User: The target is a bacterial DUF523 domain-containing protein.

Target sequence: MTTKKIICSACLLGVPCRYDGESKPDKKVLKLLKKEILIPVCPEQLGGLRTPREPAEQKGKKVITVSGKDITKHFQKGAKEVLKVANIFGVKKAILKQRSPSCGNGQIYDGTFSKQIIKGDGITTKFLKKNGIKVLSEEDL

Starting minibinder: MTEEEIEEIKKLVEKVSKEASKRGEGRSMKSMAEIMNYMFKNGEVSKSEAKAYLEFHLKAFKQ

Here is the predicted structure of the unmutated complex.
Amino acid sequence: MTTKKIICSACLLGVPCRYDGESKPDKKVLKLLKKEILIPVCPEQLGGLRTPREPAEQKGKKVITVSGKDITKHFQKGAKEVLKVANIFGVKKAILKQRSPSCGNGQIYDGTFSKQIIKGDGITTKFLKKNGIKVLSEEDL
Amino acid sequence: MTEEEIEEIKKLVEKVSKEASKRGEGRSMKSMAEIMNYMFKNGEVSKSEAKAYLEFHLKAFKQ
């Protein structure tokens, strides 16, 4: 029987990979380490973006930084790289950071940088779902 | 696992850390590489899985 490995947004495990160089360790995610193997990923770094970096939000089909730079290609590359990691480890499930432009699951910011939430998925979340991977957020635990 | 396997993965972790430092991004990439090394040493992932993960992170630095 295959060991259940789960992809997890690295910031939820305490890795300081968020755009501002901080982490967002999550108590419920950290408790899962007792029973699950959590493979850390940061799709934005795998897509070639630095840490720290400008905050970004999805606007339509694009991902735009607060200064107006279009970084959609970086987000798309990151999603593809996360899927490759998922395939290496035989992952069928991911726990990704809610409201992230890469990782949000049902909730994202609306592209106005005003903390307005809309229905939608992060770029990586969309791609993983299309490829048969179940996605949860830390808020679904 | 053999001492040679442990040393091989350790060298990859050091390479990821070195490349991340060249770009000023050492903290987060080093943390992820160290987590992967921990999983490998505890038998949670195979050598081939750990190696592939670390190599993917090295590739990210090359754009």
């Amino acid at each position: 029987m295959t060991t259940k490995k789960i992809i997890c947004s690295a910031c939820l495990l305490g890795v300081p990979c968020r755009y501002d160089g901080e982490s967002k360790p999550d108590k419920k995610v950290l408790k899962l380490l007792k029973k699950e193997i959590l493979i850390p990923v940061c799709p934005e770094q795998l897509g070639g973006l630095r840490t720290p970096r400008e905050p970004a939000e999805q606007k339509g089909k694009k991902v735009i930084t607060v200064s107006g730079k279009d970084i959609t290609k970086h987000f798309q590359k990151g999603a593809k790289e996360v899927l490759k990691v998922a395939n290496i480890f035989g992952v069928k499930k991911a726990i990704l950071k809610q409201r992230s432009p890469s990782c949000g699951n049902g909730q994202i910011y609306d592209g106005t940088f005003s903390k307005q939430i809309i229905k939608g998925d992060g770029i990586t979340t969309k791609f993983l779902k299309k490829n048969g991977i179940k996605v949860l957020s830390e808020e679904d635990l | 696992m053999t001492e040679e396997e442990i040393e091989e993965i350790k060298k990859l972790v050091e390479k990821v850390s070195k490349e991340a430092s060249k770009r000023g991004e050492g903290r987060s990439m080093k943390s992820m590489a160290e987590i992967m090394n921990y999983m490998f040493k505890n038998g949670e992932v195979s050598k081939s899985e750990a190696k592939a993960y670390l190599e993917f992170h090295l590739k990210a630095f090359k754009q």

Advisor: The structures and binding changes here are all a model's predictions for each variant, not measurements.

User: The first step is Met39Val, in the binder's second helix. The methionine packs against target Ile39. What happens?

Advisor: Predicted binding is essentially unchanged, so the starting design remains the parent. Valine only grazes target Leu33 and residues 37 to 39, while binder Ile35 and Tyr38 find new contacts that may compensate.

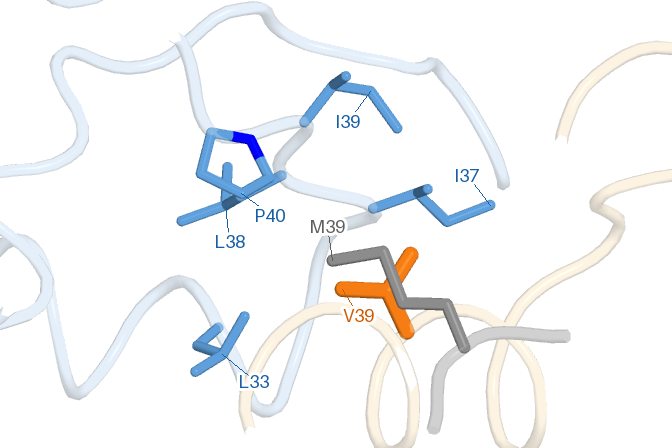
Met39Val near target Leu33, Ile37 and Ile39, with the old side chain gray, the new one orange and target residues blue. The close-ups each come from a single predicted structure, whose polar contacts are dashed; the text counts only contacts that most of the models share.

User: What about Arg23Leu/Met32Trp? Binder Arg23 packs and hydrogen-bonds with target Arg50, and Met32 rests on target Ala10, Val15 and Pro40.

Advisor: The pair gives a predicted loss. Leu23 keeps only a backbone hydrogen bond, now to target Thr51. Trp32 adds target Val41 and bonds to target Gln45, but binder Ser28 loses its own bond there. The bulky ring may disturb its neighbors, though either mutation could be responsible.

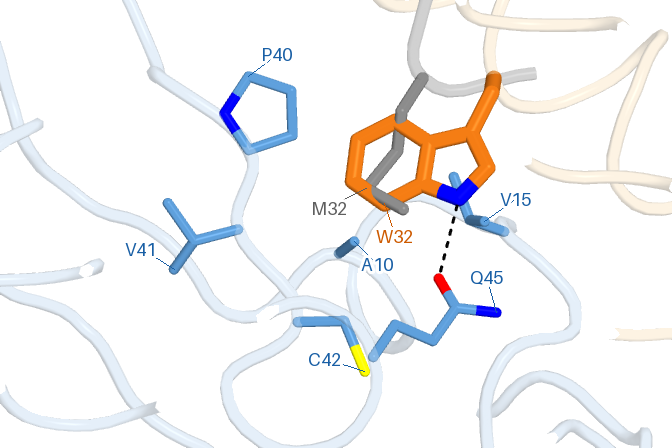
Met32Trp with target Ala10, Val15, Pro40, Val41 and Gln45.

User: And Glu25Arg/Glu49Ser? Binder Glu25 lies against target Arg50. Glu49, in the third helix, forms a salt bridge with target Lys5 and packs on target Ile88 and Phe89.

Advisor: A loss is predicted. Arg25 only brushes target Thr51, perhaps repelled by the positive Arg50 next door. Ser49 keeps just target Phe89, apparently too short to reach the other two partners.

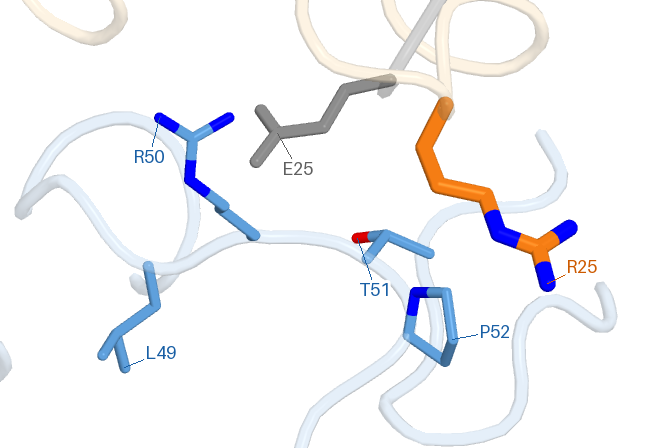
Glu25Arg beside target Arg50 and Thr51.

User: Glu44Lys reverses a charge in a binder loop, where the glutamate touches target Ile37. How does it fare?

Advisor: It brings a predicted gain and becomes the parent. Lysine touches the same isoleucine, so its own contacts don't explain the result. Farther away, binder Tyr53 picks up target Val85, Phe56 reaches target Leu46, and Arg23 bonds to the backbone of target Gln45, suggesting the binder settles a little differently.

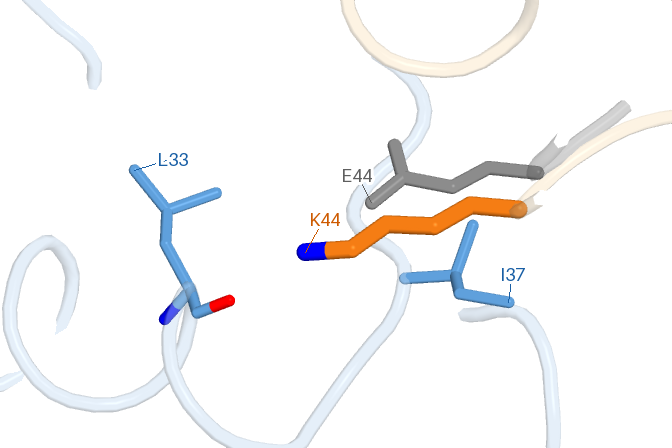
Glu44Lys near target Leu33 and Ile37.

User: Next is Ser31Tyr/Lys44Tyr. Binder Ser31 sits against target Val15, and Lys44 against target Ile37.

Advisor: This step yields a predicted loss. Tyr31 extends to target Pro16 and Tyr44 stays on target Ile37, but binder Tyr53 slips off target Val85 and Arg23 loses its new bond. One or both rings may shift the fit.

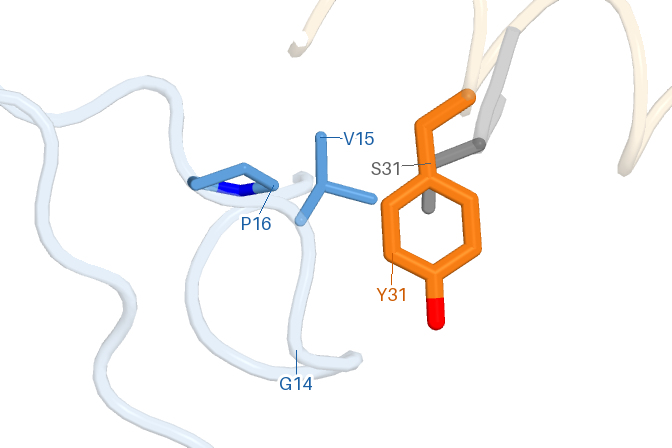
Ser31Tyr with target Gly14, Val15 and Pro16.

User: What does Phe56Leu/Ala60Val do? In the binder's third helix, Phe56 touches target Leu46, Glu81, Lys84, Val85 and Ile88, while Ala60 hardly reaches Leu46.

Advisor: The prediction is a gain, and both mutations enter the parent. Leu56 keeps only target Lys84 and Val85, while Val60 packs against target Leu46. Shrinking one hydrophobic side chain and enlarging another a turn away may match this surface better, although their effects can't be separated.

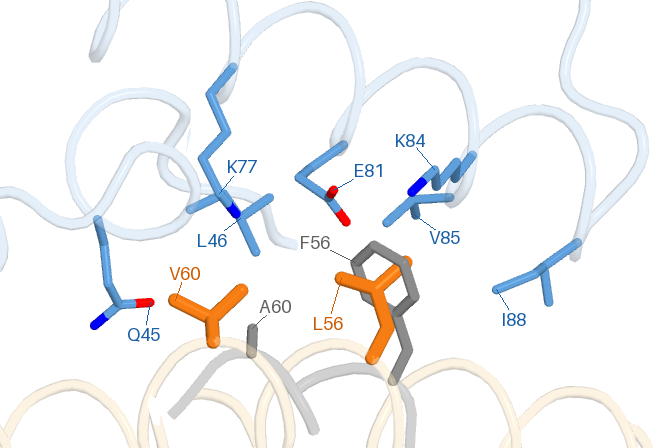
Phe56Leu/Ala60Val with target Leu46, Glu81, Lys84, Val85 and Ile88.

User: How about Glu25Asp/Ser28Tyr? Binder Glu25 now hydrogen-bonds to target Thr51 as well as touching Arg50. Ser28 packs on target Pro16 and Cys17 and bonds to Gln45.

Advisor: Together they produce a predicted loss. Asp25 bonds to target Gln45 and keeps the Thr51 backbone bond, but drops the one to its side chain. Tyr28 spreads over target Val15, Cys17, Cys42 and Gln45 without the serine's hydrogen bond. That spot may suit a small polar residue better.

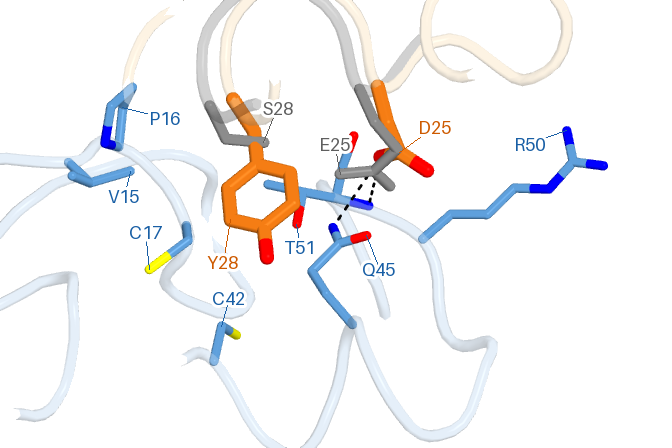
Glu25Asp/Ser28Tyr with target Val15, Cys17, Gln45, Arg50 and Thr51.

User: Now Ser31Trp/Tyr53Lys. Binder Ser31 touches target Val15. Tyr53 packs on target Ile39, Pro40, Val85 and Phe89 and hydrogen-bonds to the Pro40 backbone.

Advisor: The predicted loss is large, and the binder can't be placed reliably enough to read contacts. Lysine would bring a charge to a hydrophobic patch in place of a ring, and tryptophan may also crowd target Val15.

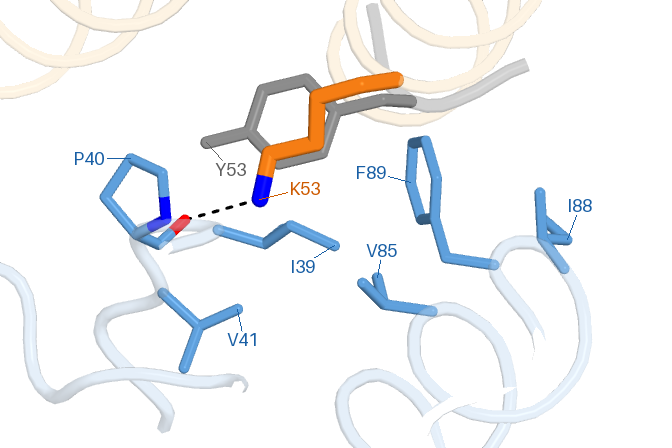
Tyr53Lys with target Ile39, Pro40, Val85 and Phe89.

User: And Glu49Thr/Tyr53Leu? Binder Glu49 pairs with target Lys5 and rests on Ile88 and Phe89, beside the patch Tyr53 covers.

Advisor: Again there is a large predicted loss, with no trustworthy placement. Leucine is hydrophobic but lacks tyrosine's reach and hydroxyl, so nonpolar character alone may not suffice. The shorter Thr49 could contribute too.

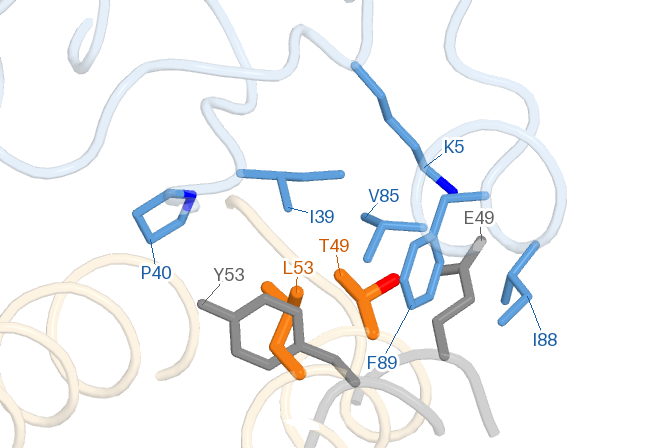
Glu49Thr/Tyr53Leu with target Lys5, Pro40, Val85, Ile88 and Phe89.

User: What comes of Gly24Met/Glu25Arg? Gly24, in a binder loop, skims target Thr51, to which Glu25 hydrogen-bonds.

Advisor: A large loss is predicted. Met24 lands on target Gln45, while Arg25 gives up the Thr51 bonds and the packing on target Arg50. Arginine again seems ill suited here, and replacing glycine may also strain the turn.

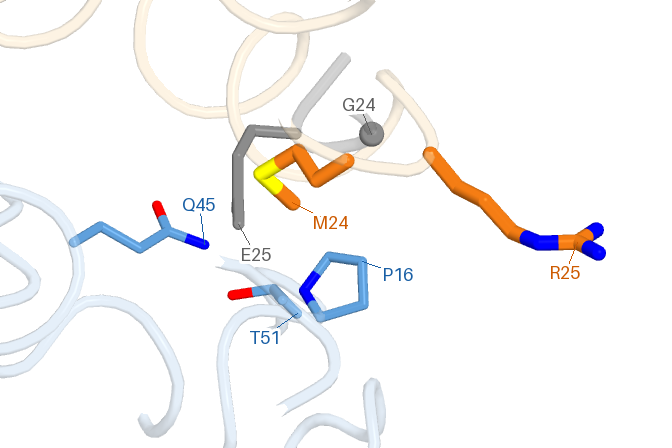
Gly24Met/Glu25Arg with target Pro16, Gln45 and Thr51, the old binder laid onto the new pose.

User: Then there is Ile35Leu/His57Ser. Binder Ile35 packs on target Pro40, and His57 on target Leu46.

Advisor: That makes for a predicted loss. Leu35 still meets target Pro40, but Ser57 has no lasting contact. Uncovering part of target Leu46 is the likelier cause, though it isn't tested alone.

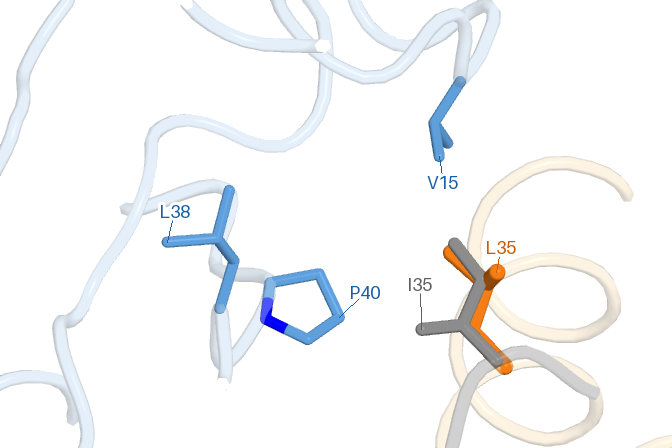
Ile35Leu with target Val15, Leu38 and Pro40.

User: What about Gly24Pro/Gln63Asp? Binder Gly24 lightly touches target Thr51, and the terminal Gln63 grazes target Lys77.

Advisor: The result is a predicted loss, even though Asp63 forms a salt bridge with target Lys77. Pro24 makes little contact, and binder Arg23 and Glu25 lose backbone hydrogen bonds with target Arg50 and Thr51. Rigid proline probably distorts the turn, costing more than a salt bridge at the chain's end returns.

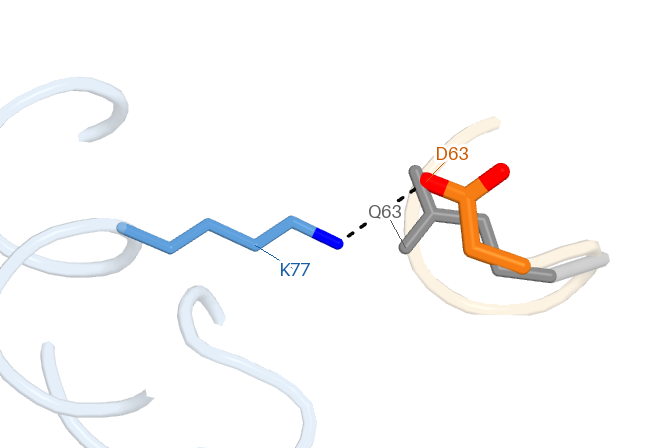
Gln63Asp beside target Lys77.

User: And Ser31Ala/Tyr53Arg? Binder Ser31 lies on target Val15, and Tyr53 on the patch around target Pro40.

Advisor: This pair suffers a large predicted loss. Ala31 keeps its contact. Arg53 preserves the bond to the target Pro40 backbone and touches Val85 and Phe89, but it no longer packs on target Ile39 or Pro40, and binder Met36 and Met39 also leave target Ile39. The hydrogen bond seems insufficient without the aromatic ring.

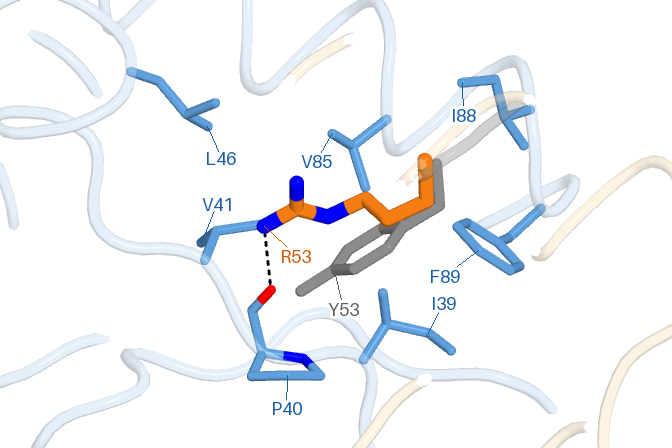
Tyr53Arg with target Ile39, Pro40, Val85 and Phe89.

User: How does Glu49Leu/Val60Glu fare? Binder Glu49 contacts target Lys5, Ile88 and Phe89, and Val60 packs on target Leu46.

Advisor: It shows a large predicted loss, and the binder docks differently, with Leu49 on target Ile37 and Glu60 on target Ile88. A charge facing target Leu46, near the acidic Glu81, may destabilize the original arrangement, as may losing the polar tip at binder position 49.

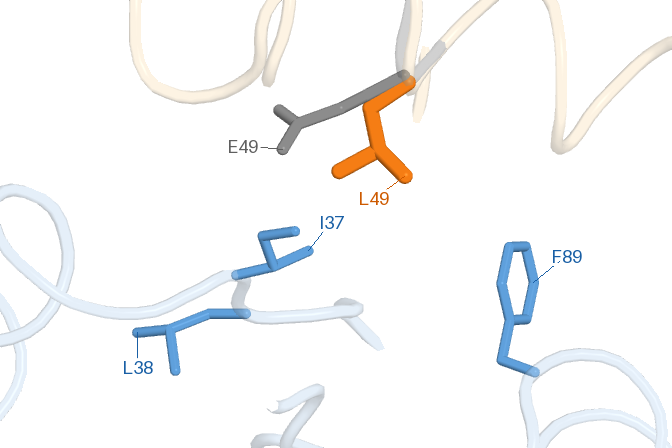
Glu49Leu with target Ile37, Leu38 and Phe89, the old binder laid onto the new pose.

User: What does Met39Tyr do? The binder's methionine packs on target Ile39.

Advisor: Predicted binding holds about level, and the parent stays. Tyrosine packs on target Ile37 and Leu38 instead and hydrogen-bonds to the Leu38 backbone. It appears to trade one set of contacts for an equivalent one.

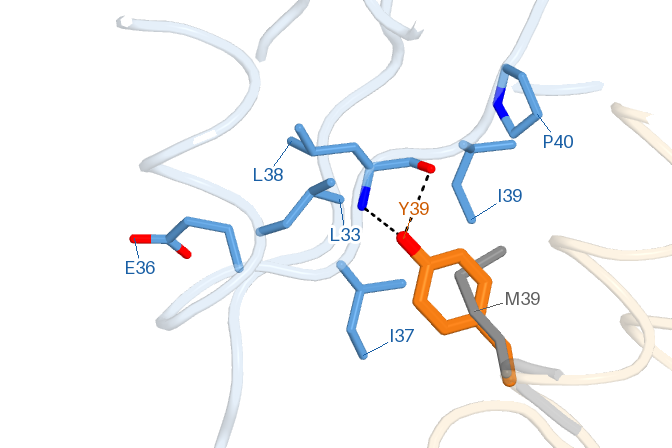
Met39Tyr with target Ile37, Leu38 and Ile39.

User: And the combination Glu25Asn/Met39Tyr? In the parent, binder Glu25 engages target Arg50 and Thr51, and Met39 touches target Ile39.

Advisor: This earns a predicted gain, and both mutations are carried forward. Tyr39 behaves as before, while Asn25 hydrogen-bonds to target Gln45 and Thr51 and to the backbones of target Leu49 and Thr51. Since Met39Tyr alone is neutral, the asparagine likely supplies the gain, at least alongside the tyrosine. Its amide can both donate and accept hydrogen bonds, whereas a carboxylate only accepts.

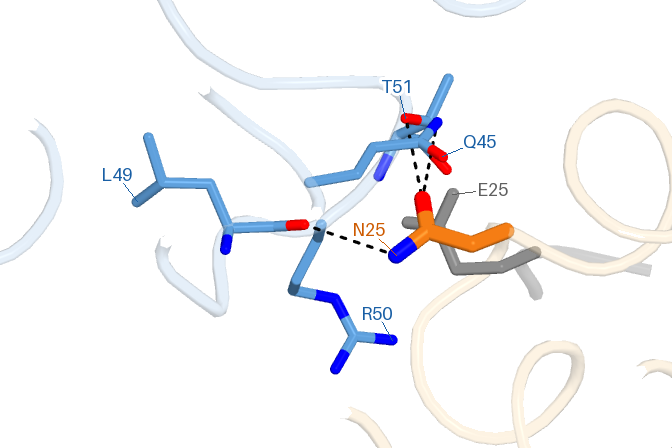
Glu25Asn with target Gln45, Leu49, Arg50 and Thr51.

User: What about Ile35Val/Glu49Gln? Binder Ile35 rests on target Pro40, and Glu49 has its salt bridge to target Lys5 plus packing on Ile88 and Phe89.

Advisor: No real change is predicted, so the parent stands. Val35 still reaches target Pro40. Gln49 keeps the packing and swaps the salt bridge for a hydrogen bond to the target Ile88 backbone, suggesting that length and a polar tip matter more than charge.

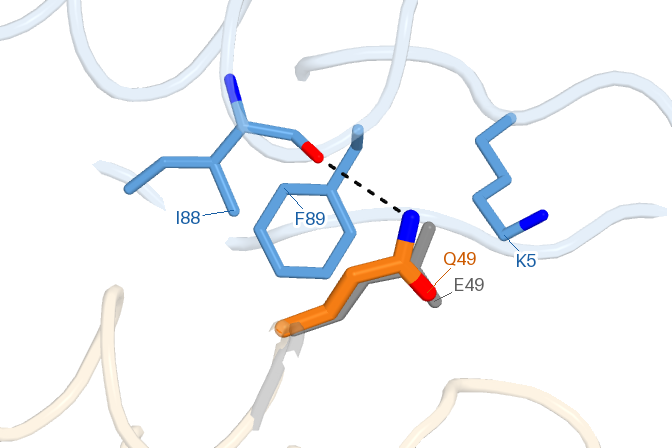
Glu49Gln with target Lys5, Ile88 and Phe89.

User: Which design comes out best, and what does this target want?

Advisor: The best carries Glu25Asn/Met39Tyr/Glu44Lys/Phe56Leu/Ala60Val, with a confidently modelled interface and a large predicted gain over the start.

Final sequence: MTEEEIEEIKKLVEKVSKEASKRGNGRSMKSMAEIMNYYFKNGKVSKSEAKAYLELHLKVFKQ

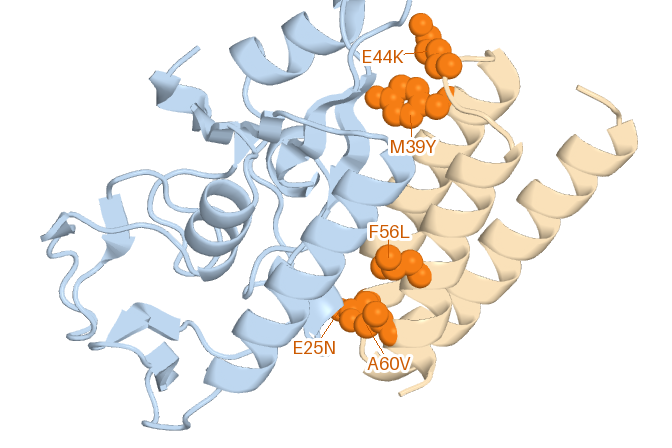
The final complex, with the target pale blue, the binder pale orange and side chains that differ from the start as orange spheres.

The predictions favor tyrosine at binder position 53, covering target Ile39, Val85 and Phe89 and bonding to the Pro40 backbone. Every replacement comes with a large predicted loss, though always alongside a second mutation. Around it, they favor medium-sized hydrophobic residues: binder Met32 and Ile35 or Val35 on target Pro40, Leu56 on target Val85, and Val60, together with His57, on target Leu46.

At the target's Gln45 to Thr51 stretch, they favor a short amide at binder position 25, flanked by flexible Gly24 and small Ser28. Binder position 49 does best with glutamate or glutamine, and 44 with lysine, while 39 tolerates varied sizes.

Judging from paired mutations, the things to avoid in the binder are positive charge at 25 or 53, negative charge at 60, bulky rings at 28, 31 or 32, a short side chain at 49 or 57, and replacing the glycine at 24.